# Recognition of CobS by an antibody Fv

The target is CobS, a cobaltochelatase subunit, or possibly one domain of it. Its site spans several helices and a short loop, mixing charged side chains with exposed hydrophobic ones.

Target sequence: MIKVAALTRKGFIAGDISSVMSPRTVIHWAENSQIFKDVGYSFRVTFLNKCDDVEKNTIAEYYQRCFGEDLPESLINIQI

Starting Fv: VH: QVQLQESGAEVMKPGASVKISCKATGYTFTSYDMEWVKQRPGHGLEWIGEIIVVVGKRYYNEKFKGKATFTADTSSNTAYMQLSSLTSEDSAVYYCARDRHVIDYWGQGTTLTVSS VL: DIELTQSPATLSVTPGDSVSLSCRASQSVESYLHWYQQKSHESPRLLIKYAKVLQSGIPSRFSGSGSGTDFTLSINSVETEDFGMYFCQQDYSTTITFGGGTKLEIK

Predicted starting complex, target first:
């Protein structure tokens, strides 16, 4: 989680993305991951869903780099 | 085109409960969080808490735990805040606001007056 | 909770003046500080996010600076529509807090 937040900070400073994972967001992601027992789903509902559509692929790649799992962008298939 | 339409002004007696609605239009309701904010003269803006609409997860400012309760109805794109055990300290303007990592759109506000 | 202290409480100016509004945090919020405008009888409007990033649709005479604990909102050449309240807000911590506001009024 901390590595993904650092990547979002780097991307924001570089101008690649317009959203940054704050400490508040990291804490919420960690809490939700325990509740939902799914780190990827929790990342989606806590952070990724609120990001600009054009940036979602870049931000999902930050997650994939850190966790080694894909976050398919056609994602609406999860029952929410 | 984003619009948050709150329910109308309320006049309530001490000890009662009230439910304020916030209807969202112009965006995908389930993609964003909803924040609730209280505004009184002399106390500025106070964050009450938030709901992650898609899953119903709620976060409350400790100051408002037991006072405020959030719900959301995804079929009507409407968020709700219930305030219980009203006192004169609850007289304020209450806003709903959309959170897209930053609070970016606010409702028009609901004026609540609690008087005997 | 992270306390945000805004100064001055009131700022009286003539249209065309340039002004700076201060917001100080009781502990570092890094860049997770945002600025809002609230005109009389209106809801707040987002001006600046992440201390420095101008929100879409906001005139370029508005700018923000600072990080950590000390933040500034600047208005270059105040226009008549700019009078009203200005609030800072942090979401660094899990409890969101707002500053007490600065009233910008006509002299």
């Amino acid at each position: 989680m901390i590595k993904v937040a650092a990547l979002t900070r780097k991307g924001f400073i570089a101008g690649d993305i317009s959203s940054v994972m704050s400490p508040r967001t990291v804490i919420h992601w960690a809490e939700n991951s325990q509740i939902f027992k799914d780190v990827g789903y929790s990342f989606r509902v806590t952070f990724l869903n609120k990001c600009d559509d054009v940036e979602k692929n870049t931000i999902a790649e930050y997650y994939q780099r850190c966790f080694g799992e894909d976050l398919p962008e056609s994602l609406i298939n999860i029952q929410i | 085109q984003v619009q948050l339409q709150e329910s109308g002004a309320e006049v309530m007696k001490p000890g009662a409960s009230v439910k304020i609605s916030c209807k969202a239009t112009g965006y995908t309701f389930t993609s964003y969080d909803m924040e609730w904010v209280k505004q009184r003269p002399g106390h500025g803006l106070e964050w009450i808490g938030e709901i992650i609409v898609v899953v119903g997860k709620r976060y409350y400012n400790e100051k408002f735990k037991g006072k405020a309760t959030f719900t959301a109805d995804t079929s009507s794109n409407t968020a709700y805040m219930q305030l219980s055990s009203l006192t004169s300290e609850d007289s304020a303007v209450y806003y709903c606001a959309r959170d897209r990592h930053v609070i970016d759109y606010w409702g028009q506000g609901t004026t609540l007056t609690v008087s005997s | 909770d992270i306390e945000l202290t805004q100064s001055p409480a009131t700022l009286s100016v003539t249209p065309g003046d340039s002004v700076s509004l201060s917001c100080r945090a009781s502990q570092s919020v890094e860049s997770y500080l945002h600025w809002y405008q609230q005109k009389s009888h209106e809801s707040p409007r987002l001006l600046i996010k992440y201390a420095k990033v101008l929100q879409s649709g906001i005139p370029s005479r508005f700018s923000g600076s600072g990080s950590g604990t000390d933040f500034t909102l600047s208005i270059n050449s105040v226009e008549t529509e700019d009078f009203g309240m200005y609030f800072c807000q942090q979401d660094y911590s899990t409890t969101i807090t707002f500053g007490g506001g600065t009233k910008l009024e006509i002299k």

Numbering runs sequentially along each chain. All structures and effects described here are computed by a prediction model rather than measured. Each mutant is built on and compared with the baseline, the best design so far.

## 1. CDR-H1 and CDR-H3

Heavy-chain S31→D/Y32→H/H101→N is predicted to help binding. D31 settles against target N49, which serine only grazed, and H32 still rests on target K50. N101 gives up target C51 but keeps the hydrogen bond to the F47 backbone. Light-chain Y32 and Y50 also engage target M21 and V20, suggesting a closer overall fit. This mutant becomes the baseline.

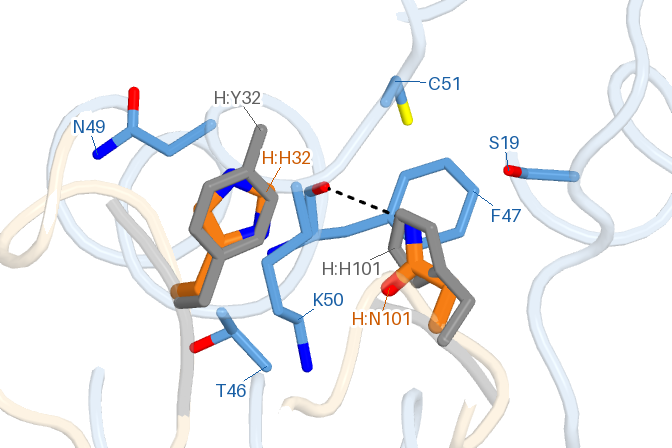
Heavy-chain H101→N and Y32→H near target F47 and K50, with old side chains gray, new ones orange and the target blue. The close-ups each come from a single predicted structure, whose polar contacts are dashed; some don't hold up in repeat predictions, and the text doesn't count them.

## 2. CDR-H2, CDR-L2 and CDR-L3

For heavy-chain V55→N with light-chain V53→T/T94→D, the call is that predicted binding is sharply down. N55 keeps target F36 but loses Y41, T53 stays on target F12, and D94 trades target I27 for a hydrogen bond to H28. Polar groups probably suit these aromatic patches poorly. Heavy-chain D99 also loses its salt bridge to target K50.

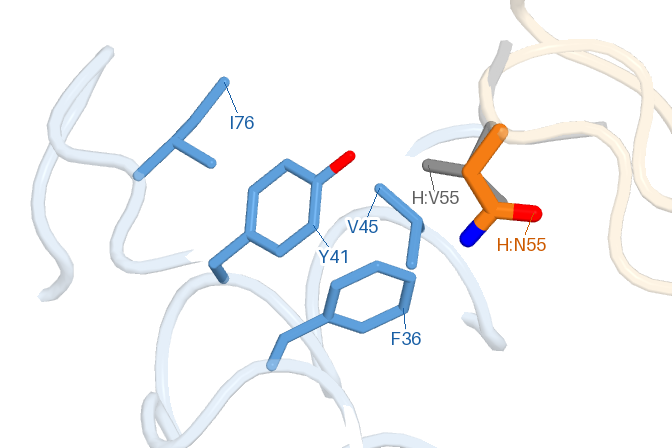
Heavy-chain V55→N beside target F36, Y41 and V45.

## 3. CDR-H1 and CDR-H3

On this prediction, heavy-chain H32→Y/D33→S/N101→H leaves binding about the same. The restored Y32 lies on target K50, while H101 regains target C51 and hydrogen-bonds to S19. S33 replaces a salt bridge to K50 with a hydrogen bond, so a neutral partner seems adequate there. The baseline stands.

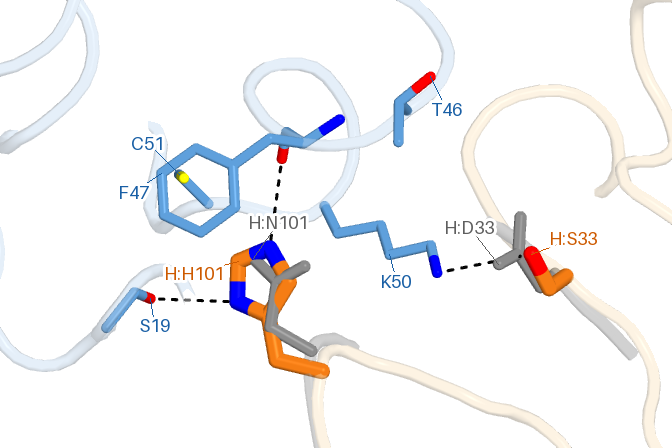
Heavy-chain N101→H and D33→S near target S19, F47 and K50.

## 4. CDR-H3, CDR-L1 and CDR-L3

Computationally, heavy-chain N101→D with light-chain Y32→R/T94→I binds far less favorably than the baseline. No reliable arrangement emerges, so new contacts cannot be read. The old Y32 hydrogen-bonded to target R9 and covered V20 through P23; arginine there plausibly meets repulsion. Aspartate also lacks the donor that N101 offered the target F47 backbone.

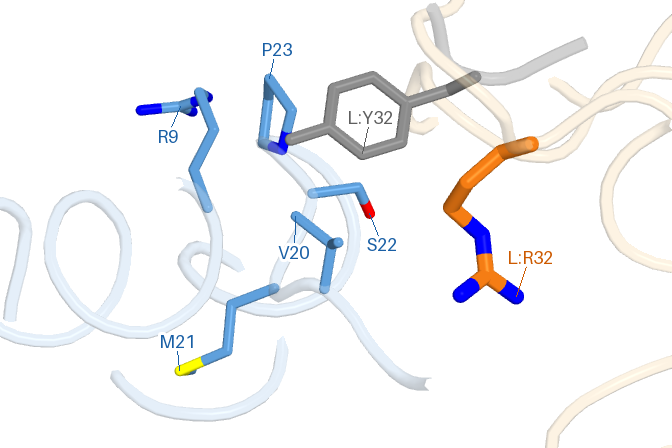
Light-chain Y32→R with target R9 and V20 through P23.

## 5. CDR-H2 and CDR-L3

With heavy-chain K57→R and light-chain Y92→F/T94→I, the target is expected to find a looser partner. Locally, little looks amiss: R57 adds bonds to target E31 and N32, F92 preserves the P23 and R24 contacts, and I94 spreads onto target R24 and H28. The cost may lie elsewhere, as heavy-chain D99 releases target K50 and light-chain Y50 leaves V20.

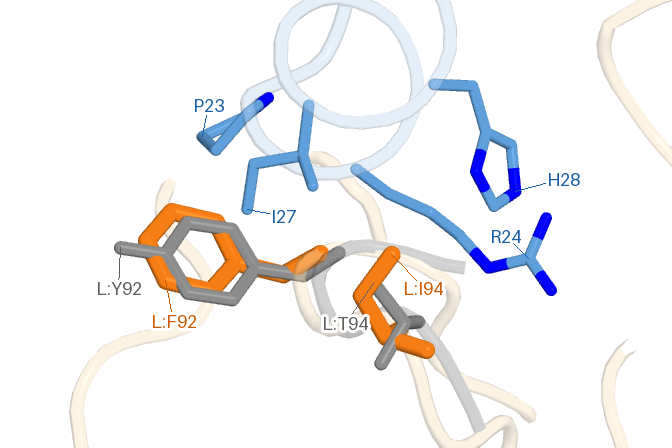
Light-chain T94→I and Y92→F near target P23, R24, I27 and H28.

## 6. CDR-H2 and CDR-L3

Predicted affinity after heavy-chain V54→A with light-chain S93→L turns out lower. Alanine loses valine's contact with target V45, the likeliest cost. L93 keeps its backbone hydrogen bond to target R24, but its larger side chain gains nothing.

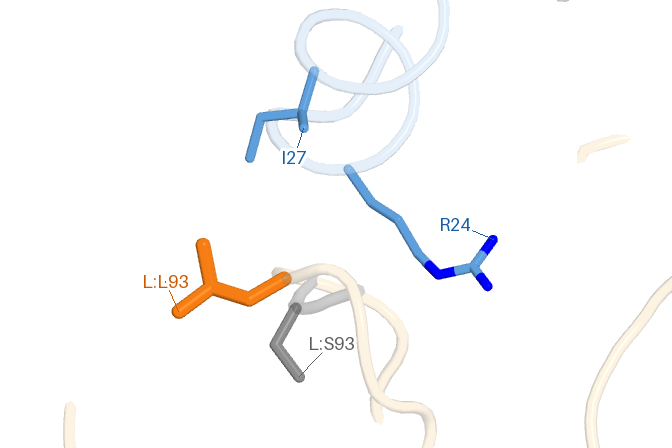
Light-chain S93→L beside target R24 and I27.

## 7. CDR-H2 and CDR-H3

Heavy-chain Y59→G/D99→E hurts modelled binding. Tyrosine lay against target H28 and hydrogen-bonded to N32, and glycine does neither. E99 preserves the salt bridge to target K50, so suspicion falls on the missing ring. New bonds from heavy-chain E50 and K57 to the same helix apparently fail to compensate.

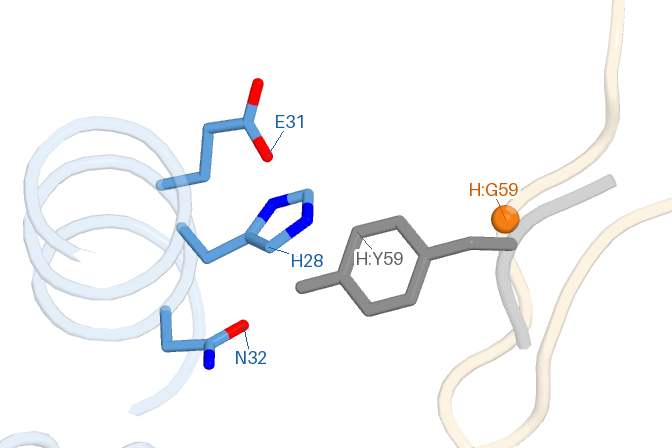
Heavy-chain Y59→G facing target H28, E31 and N32.

## 8. The heavy-chain loops and CDR-L3

The call for heavy-chain H32→Y/E50→Y/R100→K with light-chain Y92→V is that predicted binding is flat. Heavy-chain Y50 exchanges a salt bridge with target R24 for packing on R24 and H28, plus a hydrogen bond to H28. Heavy-chain Y32 and K100 retain target K50 and D52, respectively. V92 keeps target P23 and the backbone bond to R24, suggesting that a ring is unnecessary. The baseline is retained.

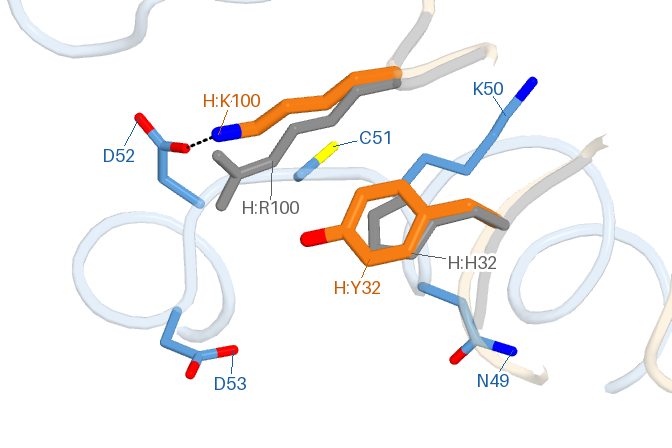
Heavy-chain R100→K and H32→Y along target N49 through D53.

## 9. CDR-L2 and CDR-L3

Light-chain Y50→L/I96→Y would, on this prediction, weaken binding. Leucine still touches target F12 but loses S19 and V20, including a backbone hydrogen bond. Y96 adds a hydrogen bond to target R24, yet heavy-chain D99 again parts from target K50. The losses seem to outweigh the gain.

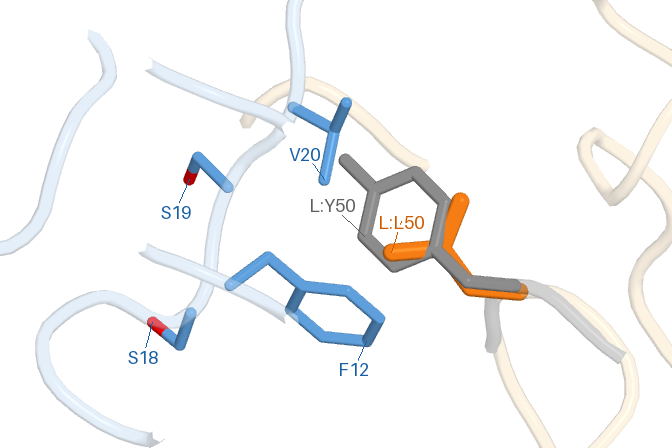
Light-chain Y50→L near target F12, S19 and V20.

## 10. CDR-H2, CDR-L1 and CDR-L3

In the model, heavy-chain V54→Y with light-chain E30→I/Y32→H/S93→F compares unfavorably with the baseline. Y54, I30 and F93 pick up target Y41, R9 and P23, respectively. Light-chain H32 keeps the R9 hydrogen bond but no longer reaches target M21 or P23, and heavy-chain Y59 loses its bond to target N32. Added bulk at the edges may not repay poorer coverage of the target's loop.

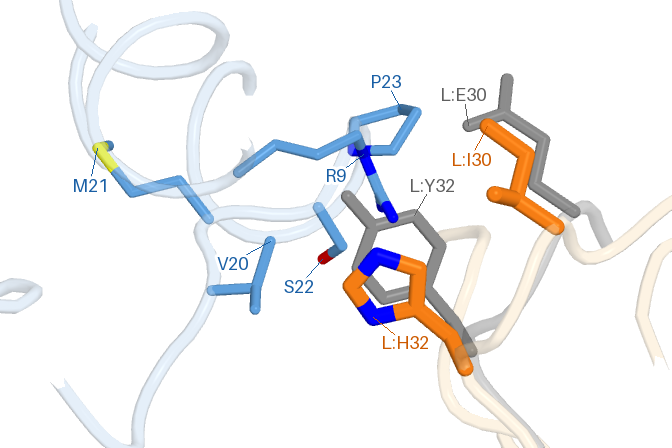
Light-chain Y32→H and E30→I near target R9 and V20 through P23.

## 11. CDR-H2, CDR-H3 and CDR-L3

Given heavy-chain E50→R/R100→K with light-chain D91→Y, the target is predicted to find a much looser partner. The model cannot place the Fv with confidence. K100 was tolerated in mutant 8, which points to the other mutations. R50 puts a positive charge where glutamate paired with target R24, and Y91 adds bulk where the binder's backbone bonded to target S22.

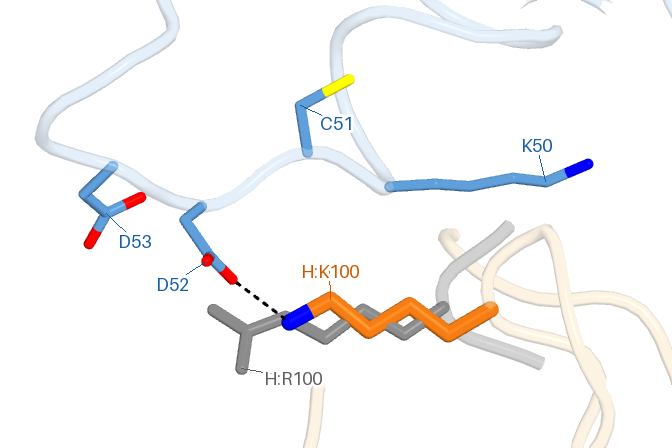
Heavy-chain R100→K with target K50 through D53.

## 12. CDR-H2 and CDR-L2

Computed affinity following heavy-chain V55→Y with light-chain V53→Y is lower. Y55 keeps target F36 and reaches N32 and V45 but loses Y41, while heavy-chain Y59 switches its hydrogen bond from target N32 to E31. Y53 merely keeps target F12. Compact valines may fit these patches better than either larger or more polar residues.

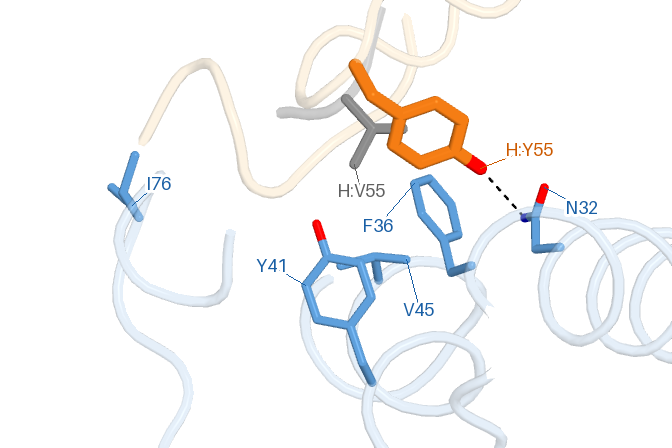
Heavy-chain V55→Y among target N32, F36, Y41 and V45.

## 13. CDR-H2, CDR-H3, CDR-L1 and CDR-L3

Heavy-chain K57→R/R100→M with light-chain S31→D/T94→D is expected to help binding. R57 keeps target I35 while adding a salt bridge to E31 and a hydrogen bond to N32. Light-chain D31 pairs with target R9, which serine did not engage, and D94 hydrogen-bonds to target H28. M100 only packs against target D52, giving up a salt bridge, while heavy-chain D31 gains one to target K56.

Better charge matching is a plausible cause, though no mutation is isolated. R57 and D94 each appeared earlier in a poorer mutant, so their company matters. This is the new baseline.

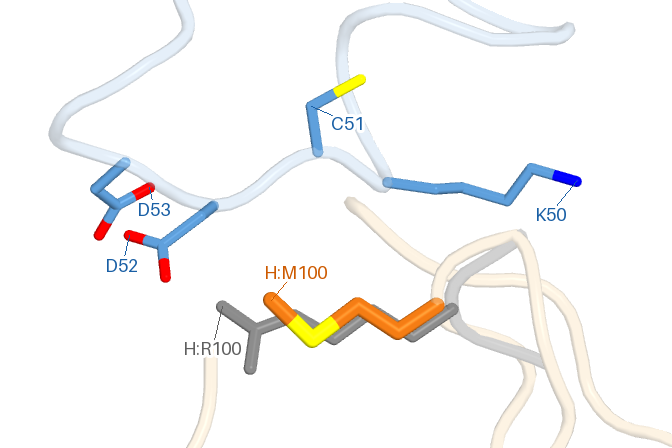
Heavy-chain R100→M beside target K50 through D53.

## 14. CDR-L1 and CDR-L3

For light-chain Y32→K/Y92→F/D94→E, predicted binding is steeply down. K32 loses target M21 and P23 and brings its positive charge close to R9. E94 still bonds to target H28 but approaches the like-charged E31. F92 keeps its contacts, so repulsion and lost packing are the likely causes.

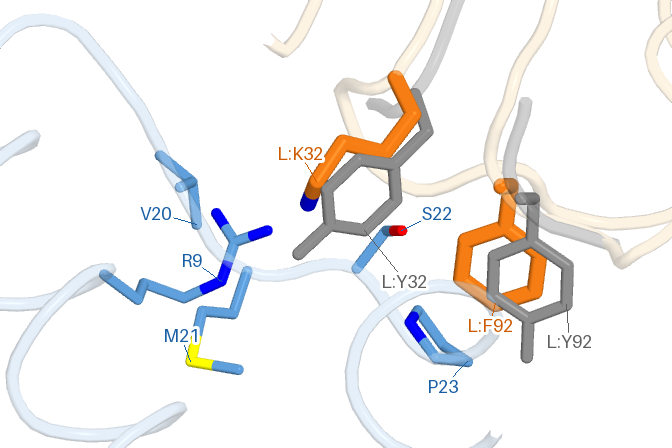
Light-chain Y32→K and Y92→F near target R9 and V20 through P23.

## 15. CDR-H1 and CDR-H3

On this prediction, heavy-chain D33→S/M100→S makes binding stronger. S33 again hydrogen-bonds to target K50 in place of a salt bridge, while S100 leaves target D52 and only brushes S19 and K50. The contacts do not explain the gain. Both serines are carried into the baseline.

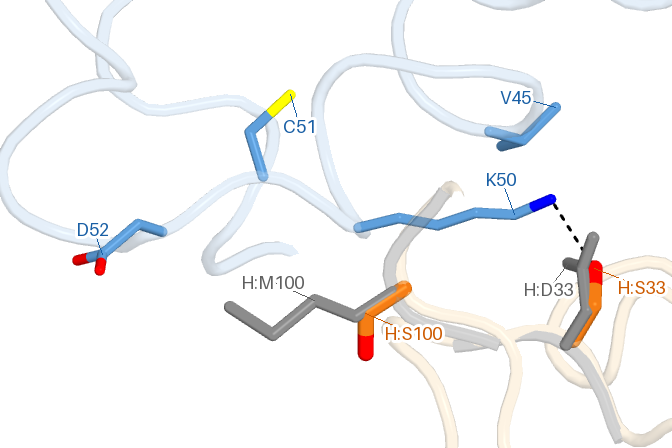
Heavy-chain M100→S and D33→S near target V45, K50 and D52.

## 16. CDR-H3, CDR-L1 and CDR-L3

Computationally, heavy-chain S100→W with light-chain Y32→D/I96→D fares far worse than the baseline. W100 spreads over target K50 through D52, and D32 and D96 form salt bridges to target R9 and R24. However, D32 abandons target V20 through P23, D96 no longer packs on R24, and light-chain S93 loses its backbone bond to R24. Complementary charge apparently cannot replace the lost fit.

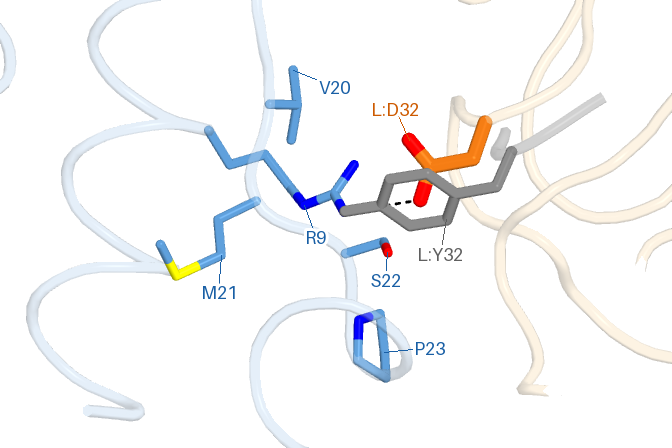
Light-chain Y32→D near target R9 and V20 through P23.

## The resulting design

Mutant 15 is the best overall, with a confidently modelled interface and far better predicted binding than the start. It carries heavy-chain S31→D/Y32→H/D33→S/K57→R/R100→S/H101→N and light-chain S31→D/T94→D.

Final Fv: VH: QVQLQESGAEVMKPGASVKISCKATGYTFTDHSMEWVKQRPGHGLEWIGEIIVVVGRRYYNEKFKGKATFTADTSSNTAYMQLSSLTSEDSAVYYCARDSNVIDYWGQGTTLTVSS VL: DIELTQSPATLSVTPGDSVSLSCRASQSVEDYLHWYQQKSHESPRLLIKYAKVLQSGIPSRFSGSGSGTDFTLSINSVETEDFGMYFCQQDYSDTITFGGGTKLEIK

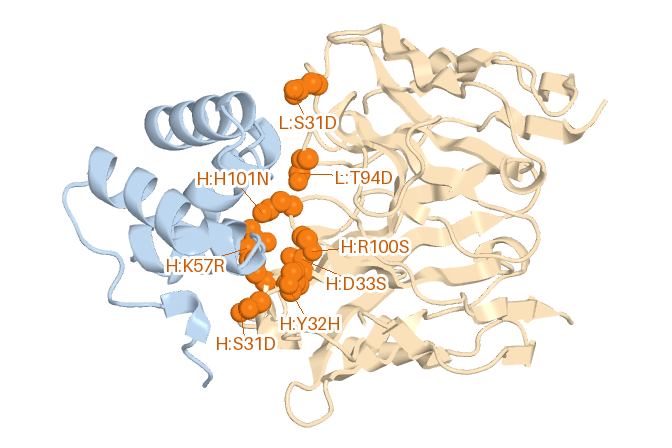
The final complex, with the target pale blue, the binder pale orange and side chains differing from the start as orange spheres.

## What the target wants

The predictions favor light-chain tyrosines at 32 and 50 covering the target's S19–P23 loop; every mutant replacing either fares worse. They favor valines at heavy-chain 54 and 55 and light-chain 53 on the hydrophobic patches, and heavy-chain Y59 on target H28. Target K50 suits an acid at heavy-chain 99 with serine at 33, and the F47 backbone suits a neutral donor at heavy-chain 101. Target R24 is held by the CDR-L3 backbone, light-chain I96 and heavy-chain E50.

Around this core, the favored design places light-chain D31 by target R9, light-chain D94 by H28, heavy-chain D31 by K56 and heavy-chain R57 by E31. Heavy-chain 100 needs no salt bridge. Since mutations came in groups, these assignments remain inferences. The predictions discourage positive charge facing target R9 or R24, a longer acid near target E31, and trading broad packing for a salt bridge.